Mutating an antibody Fv against UPF0102 protein CO179_05015

The starting design is an antibody Fv that sits across a helix and a neighboring loop and strand of UPF0102 protein CO179_05015, from Katanobacteria. All structures and binding effects here are computed, not measured.

Target: MEDRMQVGAWGEHRATTYLVENGFTILARNWRFKNRHEIDIVATKDDELVAIEVKTHAYPQETMPFEQVTKSKSRQITQALEIFAKEHNAHNMPLRIDVISIIRHPFSLEYFKSADFTL

Starting design: VH: EVQLVESGGGLVQPGRSLRLSCAASGFTFSVSDMHWVRQVPGKGLEWVSGIDPFGSYIGYVKSVKGRFTISRDNAKNSLYLQMNSLRAEDTALYYCVKIPLGYSPLSYTGSWGQGTLVTVSS VL: DIQMTQSPSTLSASVGDRVTITCRASQSISNYVAWYQQKPGKAPKFLIYKASKLLRGTPSRFSGSGDGTEFSLTISSLQPDDFATYYCLELDPLRLTFGQGTKVEIK

Binder residues carry H: (heavy chain) or L: (light chain), and unprefixed residues are the target's. Numbering is sequential along each chain.

Along the helix, H:Y57 meets W10, H:F54 meets H13, and H:D33 and H:K98 form salt bridges with R14 and E21. The light chain covers F107 through L109.

What happens when H:K98F, H:S104P and L:Y32G come together? H:K98 pairs with E21, H:S104 grazes E21 and N22, and L:Y32 lies on F107 through L109, hydrogen-bonding to the L109 backbone. Computed binding goes far down. No reliable pose emerges; losing both a charge pair and an aromatic surface may be responsible.

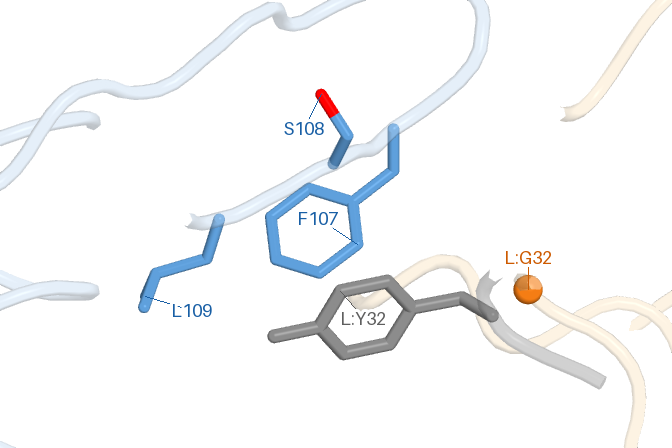
L:Y32G beside F107, S108 and L109, with the old side chain gray, the new one orange and target residues blue. The close-ups each come from a single predicted structure, whose polar contacts are dashed; the text goes by what most predictions agree on, which may be fewer bonds.

How do H:D33W, H:F54N and L:I29W fare? The original residues pair with R14, rest on H13 and brush P106, respectively. This candidate is a much poorer predicted binder, with uncertain placement. Tryptophan cannot balance the charge of R14, one plausible cause among several.

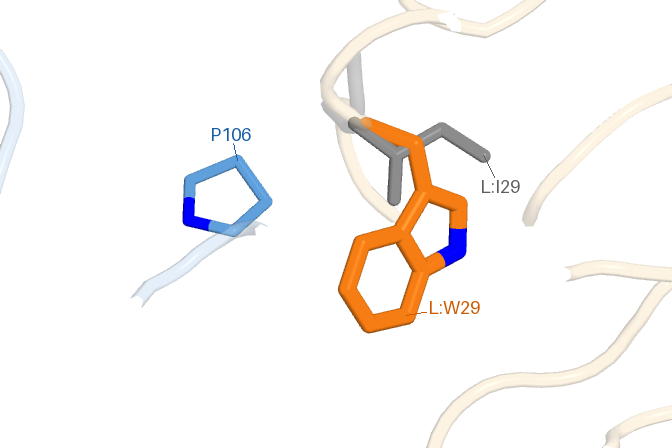
L:I29W near P106, overlaid on the incumbent's pose.

What follows from H:Y57T and L:S28G, where the tyrosine leans on W10 and the serine skims P106? Predicted affinity is lower. The pose is unresolved, but threonine probably covers less of W10 than a ring does.

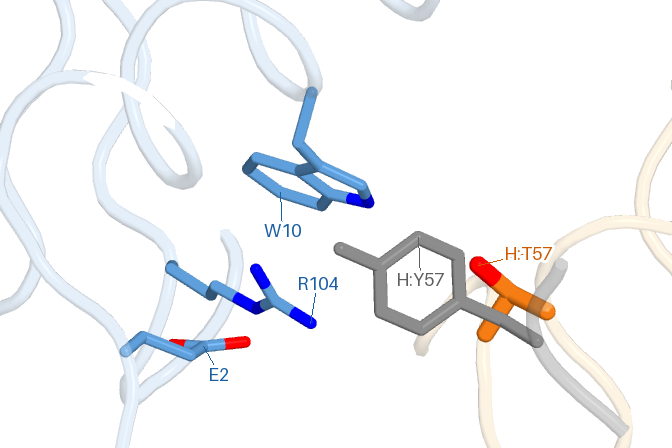
H:Y57T with E2, W10 and R104.

The H:G102 backbone hydrogen-bonds to E21, H:S104 grazes E21 and N22, and L:D92 just reaches F107. What do H:G102S, H:S104D and L:D92L do? They are expected to reduce affinity sharply. New contacts cannot be assigned, though an aspartate near E21 could be repelled.

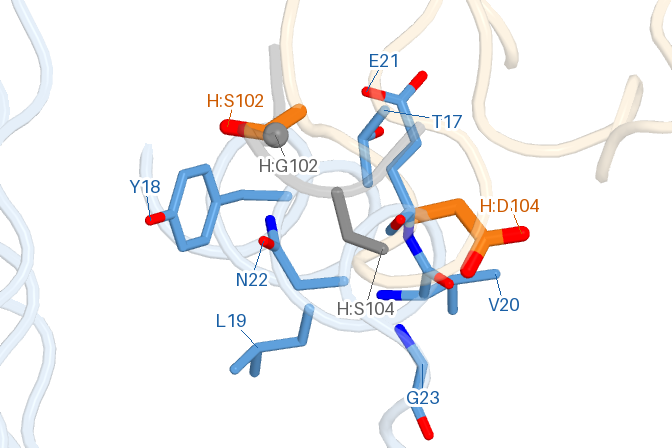
H:S104D and H:G102S beside T17 through G23, overlaid on the incumbent's pose.

What about L:S30T with L:P93I? The serine touches S108 and hydrogen-bonds to the F107 backbone, while the proline sits against R14 and F107. The pair is far inferior by the score and has no dependable pose. Branched side chains may fit poorly here, or CDR-L3 may need proline's rigidity.

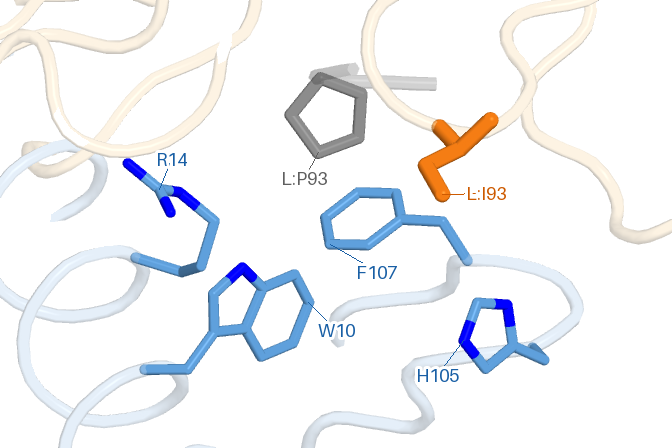
L:P93I among W10, R14, H105 and F107, placed in the incumbent's pose.

H:V31 touches V20 and hydrogen-bonds through its backbone to T17, and H:S104 borders E21 and N22. How do H:V31F and H:S104T compare? Computed binding is about level, and the incumbent stays. The phenylalanine covers T17 and V20, the threonine grazes N22, and H:Y57 reaches M5. Lost hydrogen bonds from H:Y103 to N22 and L:S30 to F107 may offset that packing.

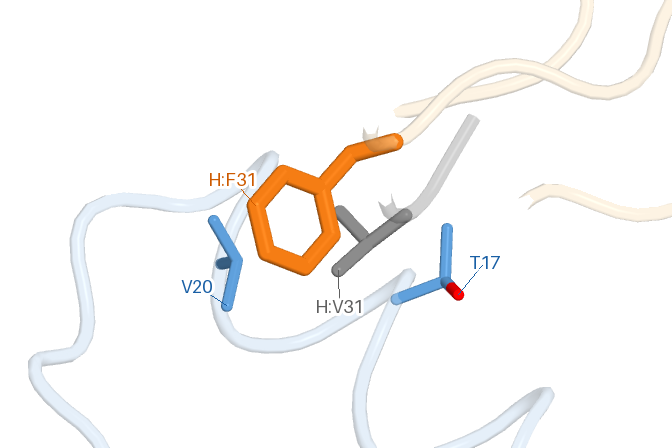
H:V31F with T17 and V20.

What does H:S56L do at a CDR-H2 position with no lasting target contact? Predicted affinity hardly changes, so the mutation is set aside. Leucine reaches H13, but the backbone hydrogen bond from H:Y103 to N22 disappears, perhaps an even trade.

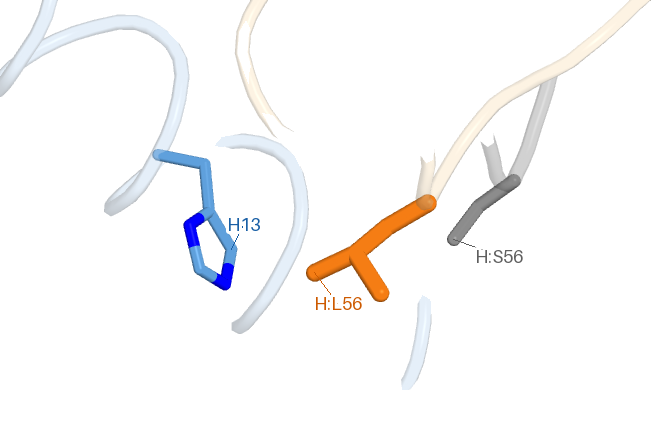
H:S56L beside H13.

What comes of H:V31E, H:F54Y and L:Y32F? The valine meets T17 and V20, the phenylalanine H13, and the tyrosine F107 through L109. Computed binding drops steeply, leaving no trustworthy pose. A glutamate beside nonpolar V20 and acidic E21 is a reasonable suspect, though either ring change could contribute.

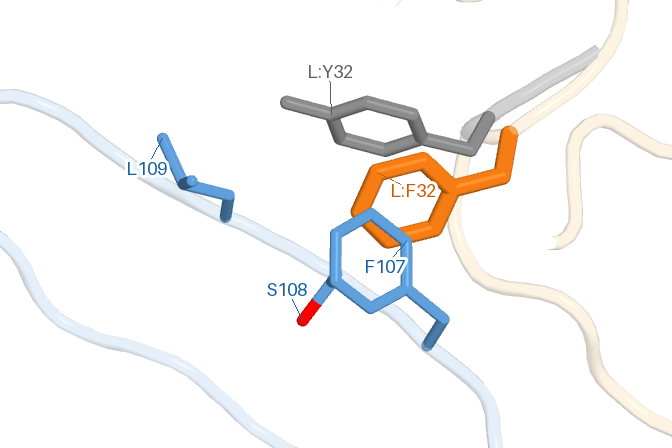
L:Y32F with F107, S108 and L109, overlaid on the incumbent's pose.

L:I29 in CDR-L1 only brushes P106. What is the effect of L:I29L? The candidate is a better predicted binder and becomes the incumbent. Leucine touches P106 just as lightly, so the contacts do not explain the gain.

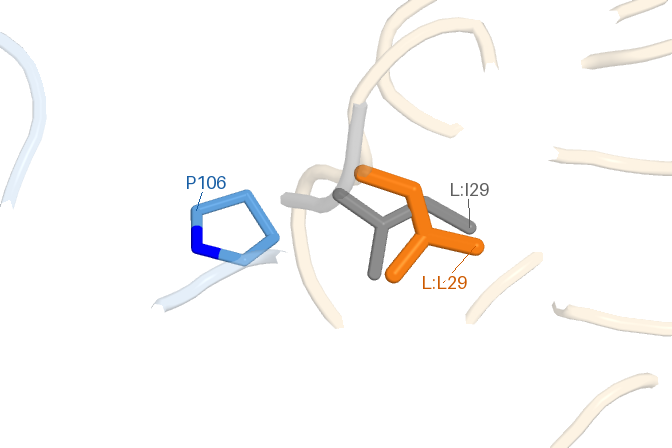
L:I29L near P106.

How do L:S30A and L:P93K affect this incumbent? The serine meets S108 and the F107 backbone, and the proline nestles among W10, R14 and F107. Predicted affinity is far lower, and the pose is uncertain. Alanine lacks a hydrogen-bonding hydroxyl, and lysine would bring positive charge toward R14; either could hurt.

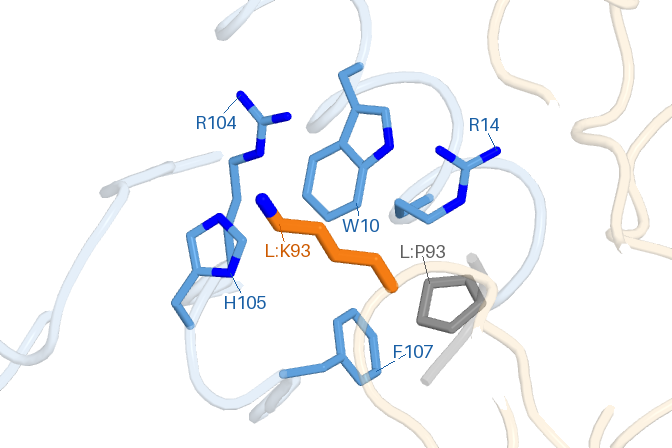
L:P93K near W10, R14, R104 and F107, placed in the incumbent's pose.

H:T28 skims V20, H:Y57 rests on W10, and the H:G102 backbone bonds to E21. Where do H:T28Y, H:Y57F and H:G102K lead? The result is far inferior by the score, without a settled pose. Both replacements of H:G102 have accompanied large losses, suggesting little room there, but neither was tested alone.

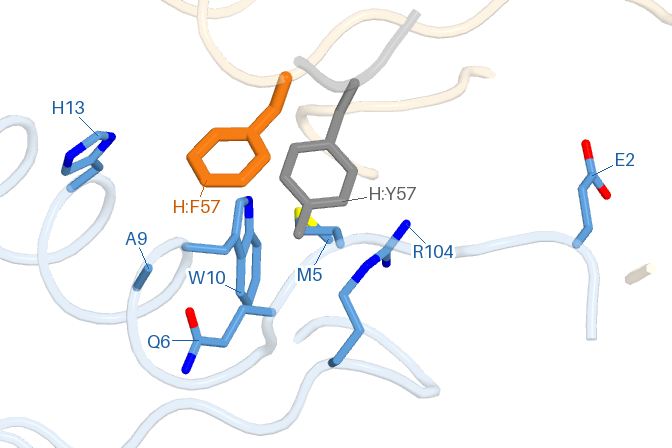
H:Y57F with nearby residues including M5, W10 and H13.

What if H:S56L is paired with H:S104G? The first serine has no regular partner, and the second grazes E21 and N22. Computed binding goes up, and both mutations are kept. Leucine meets H13 while glycine remains peripheral. L:D92 gains a salt bridge with R104, L:L94 reaches M5 and H:Y103 meets E21, although H:L101 leaves T17 and both it and H:G102 lose their backbone bonds to E21. Since H:S56L alone was neutral in the starting design, glycine may help by letting CDR-H3 resettle.

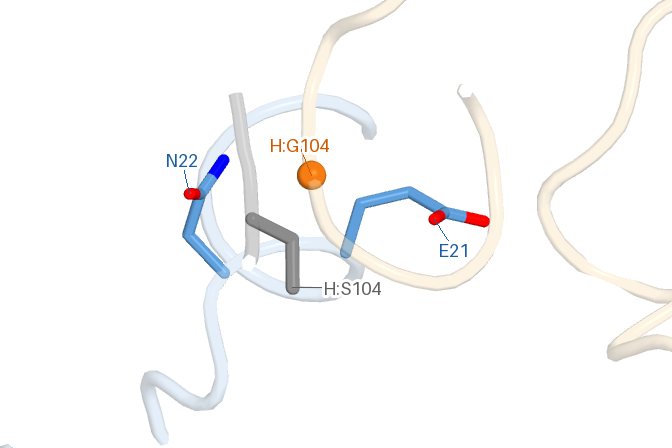
H:S104G beside E21 and N22.

How do H:D33M and L:L29P turn out, given that the aspartate pairs with R14 and the leucine brushes P106? They are expected to reduce affinity greatly, and no clear pose is found. Removing the charge pair is again a likely cost, although proline might also distort CDR-L1.

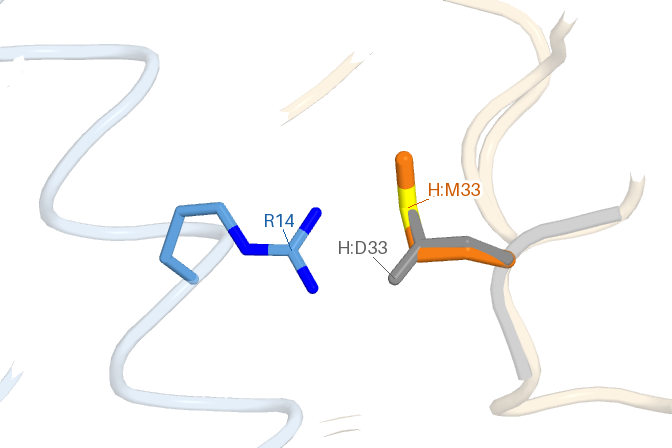
H:D33M beside R14, overlaid on the incumbent's pose.

L:Y32 covers F107 and S108 and bonds to the L109 backbone, while L:P93 meets R14 and F107. What results from L:Y32L with L:P93I? This is a far poorer predicted binder. The pose shifts: leucine finds no stable contact, and isoleucine keeps F107 but not R14. The heavy chain gains contacts at A9, T17 and R104 and loses others at M5, V20 and E21. The proline may help hold the Fv in register.

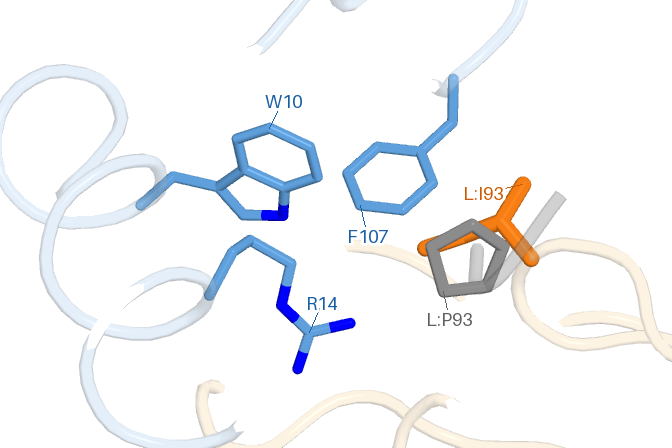
L:P93I with W10, R14 and F107.

What do H:G59F, H:T109I and L:Y32A bring? Neither heavy-chain residue steadily touches the target, whereas the tyrosine engages F107 through L109. Predicted affinity is higher, and all three join the incumbent. H:F59 lies against M1 and E2, H:I109 makes no lasting contact, and L:A32 grazes P106 and F107. H:Y103 trades E21 for S108, H:P53 meets T17, H:P105 meets E21, and L:S30 loses its bond to F107. New heavy-chain packing may compensate for the tyrosine, though no single mutation can be credited.

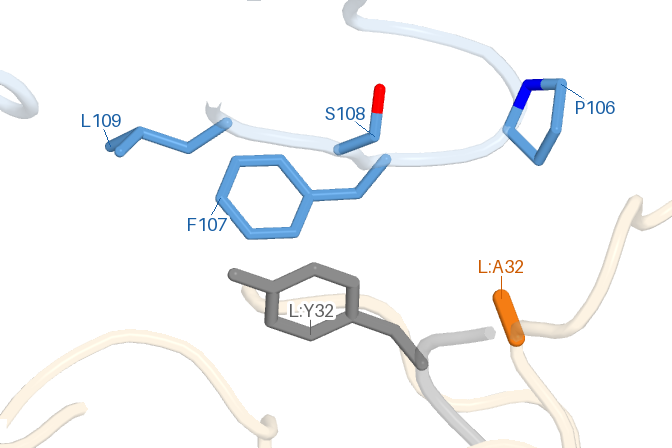
L:Y32A beside P106, F107, S108 and L109.

L:L94 in CDR-L3 sits among M5, W10 and R104. How does L:L94F perform? Computed binding falls a long way. The ring keeps those partners and adds E2, H:Y103 meets Y18, and L:S30 engages P106 and F107, but H:P105 and H:L106 lose their hold on E21. The larger side chain may unsettle the fit elsewhere despite touching more locally.

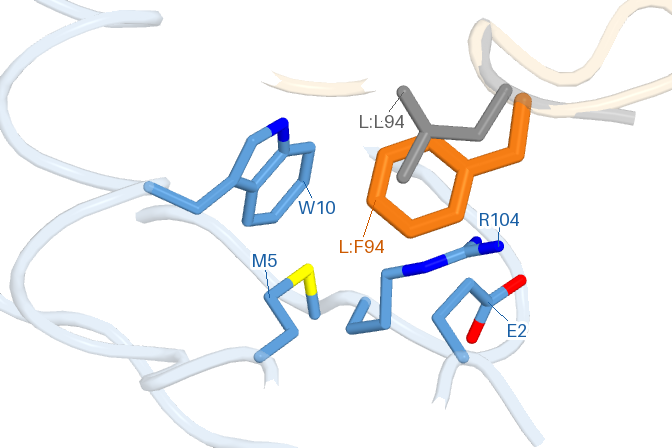
L:L94F among E2, M5, W10 and R104.

What does L:L55E change at a CDR-L2 position lacking steady target contact? Predicted affinity is about the same, and the incumbent stands. Glutamate finds no partner either, which may explain the tolerance. Elsewhere, H:Y103 gains Y18 and N22 and H:S107 bonds to E21, while H:P53 loses T17, H:P105 loses N22 and H:L106 loses its E21 bond.

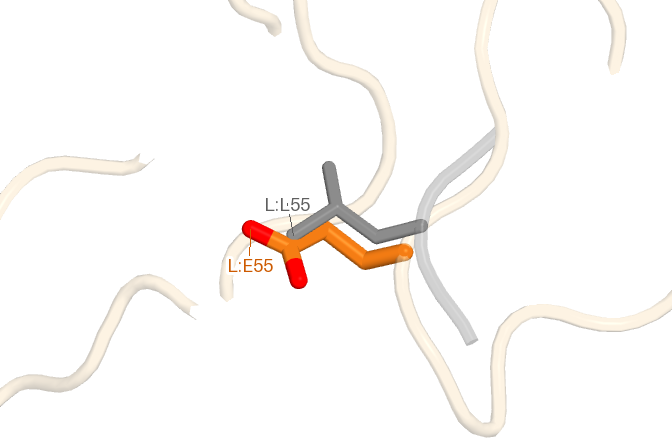
L:L55E, with no target residue close enough to draw.

The best design carries H:S56L, H:G59F, H:S104G, H:T109I, L:I29L and L:Y32A. It is a far better predicted binder than the start, with a confidently modelled interface.

Final design: VH: EVQLVESGGGLVQPGRSLRLSCAASGFTFSVSDMHWVRQVPGKGLEWVSGIDPFGLYIFYVKSVKGRFTISRDNAKNSLYLQMNSLRAEDTALYYCVKIPLGYGPLSYIGSWGQGTLVTVSS VL: DIQMTQSPSTLSASVGDRVTITCRASQSLSNAVAWYQQKPGKAPKFLIYKASKLLRGTPSRFSGSGDGTEFSLTISSLQPDDFATYYCLELDPLRLTFGQGTKVEIK

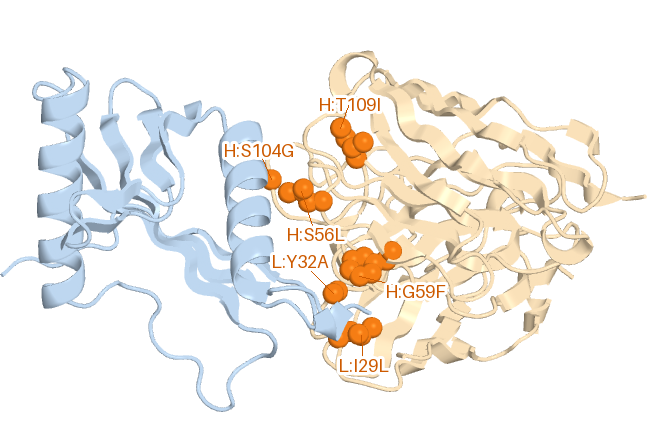
The final complex, with the target pale blue, the binder pale orange and side chains that differ from the start as orange spheres.

For this target, the predictions favor nonpolar packing flanked by acids facing its arginines, H:D33 at R14 and L:D92 at R104. Aromatic H:F54, H:Y57 and H:F59, with H:L56, cover the face from M1 to T16, and compact H:V31 and H:P53 meet T17. In CDR-H3, hydrophobic H:L101 and aromatic H:Y103 cover F107, while H:P105 and the H:L106 backbone hold E21. The predictions also favor glycine at H:102 and H:104, proline at L:93, and leucine at L:29 and L:94. Alanine can serve at L:32, at least alongside the accompanying heavy-chain mutations.

The clearest change to avoid is phenylalanine at L:94. Replacing H:D33, H:G102 or L:P93 also came with much lower predicted affinity every time, though always in combination with other mutations.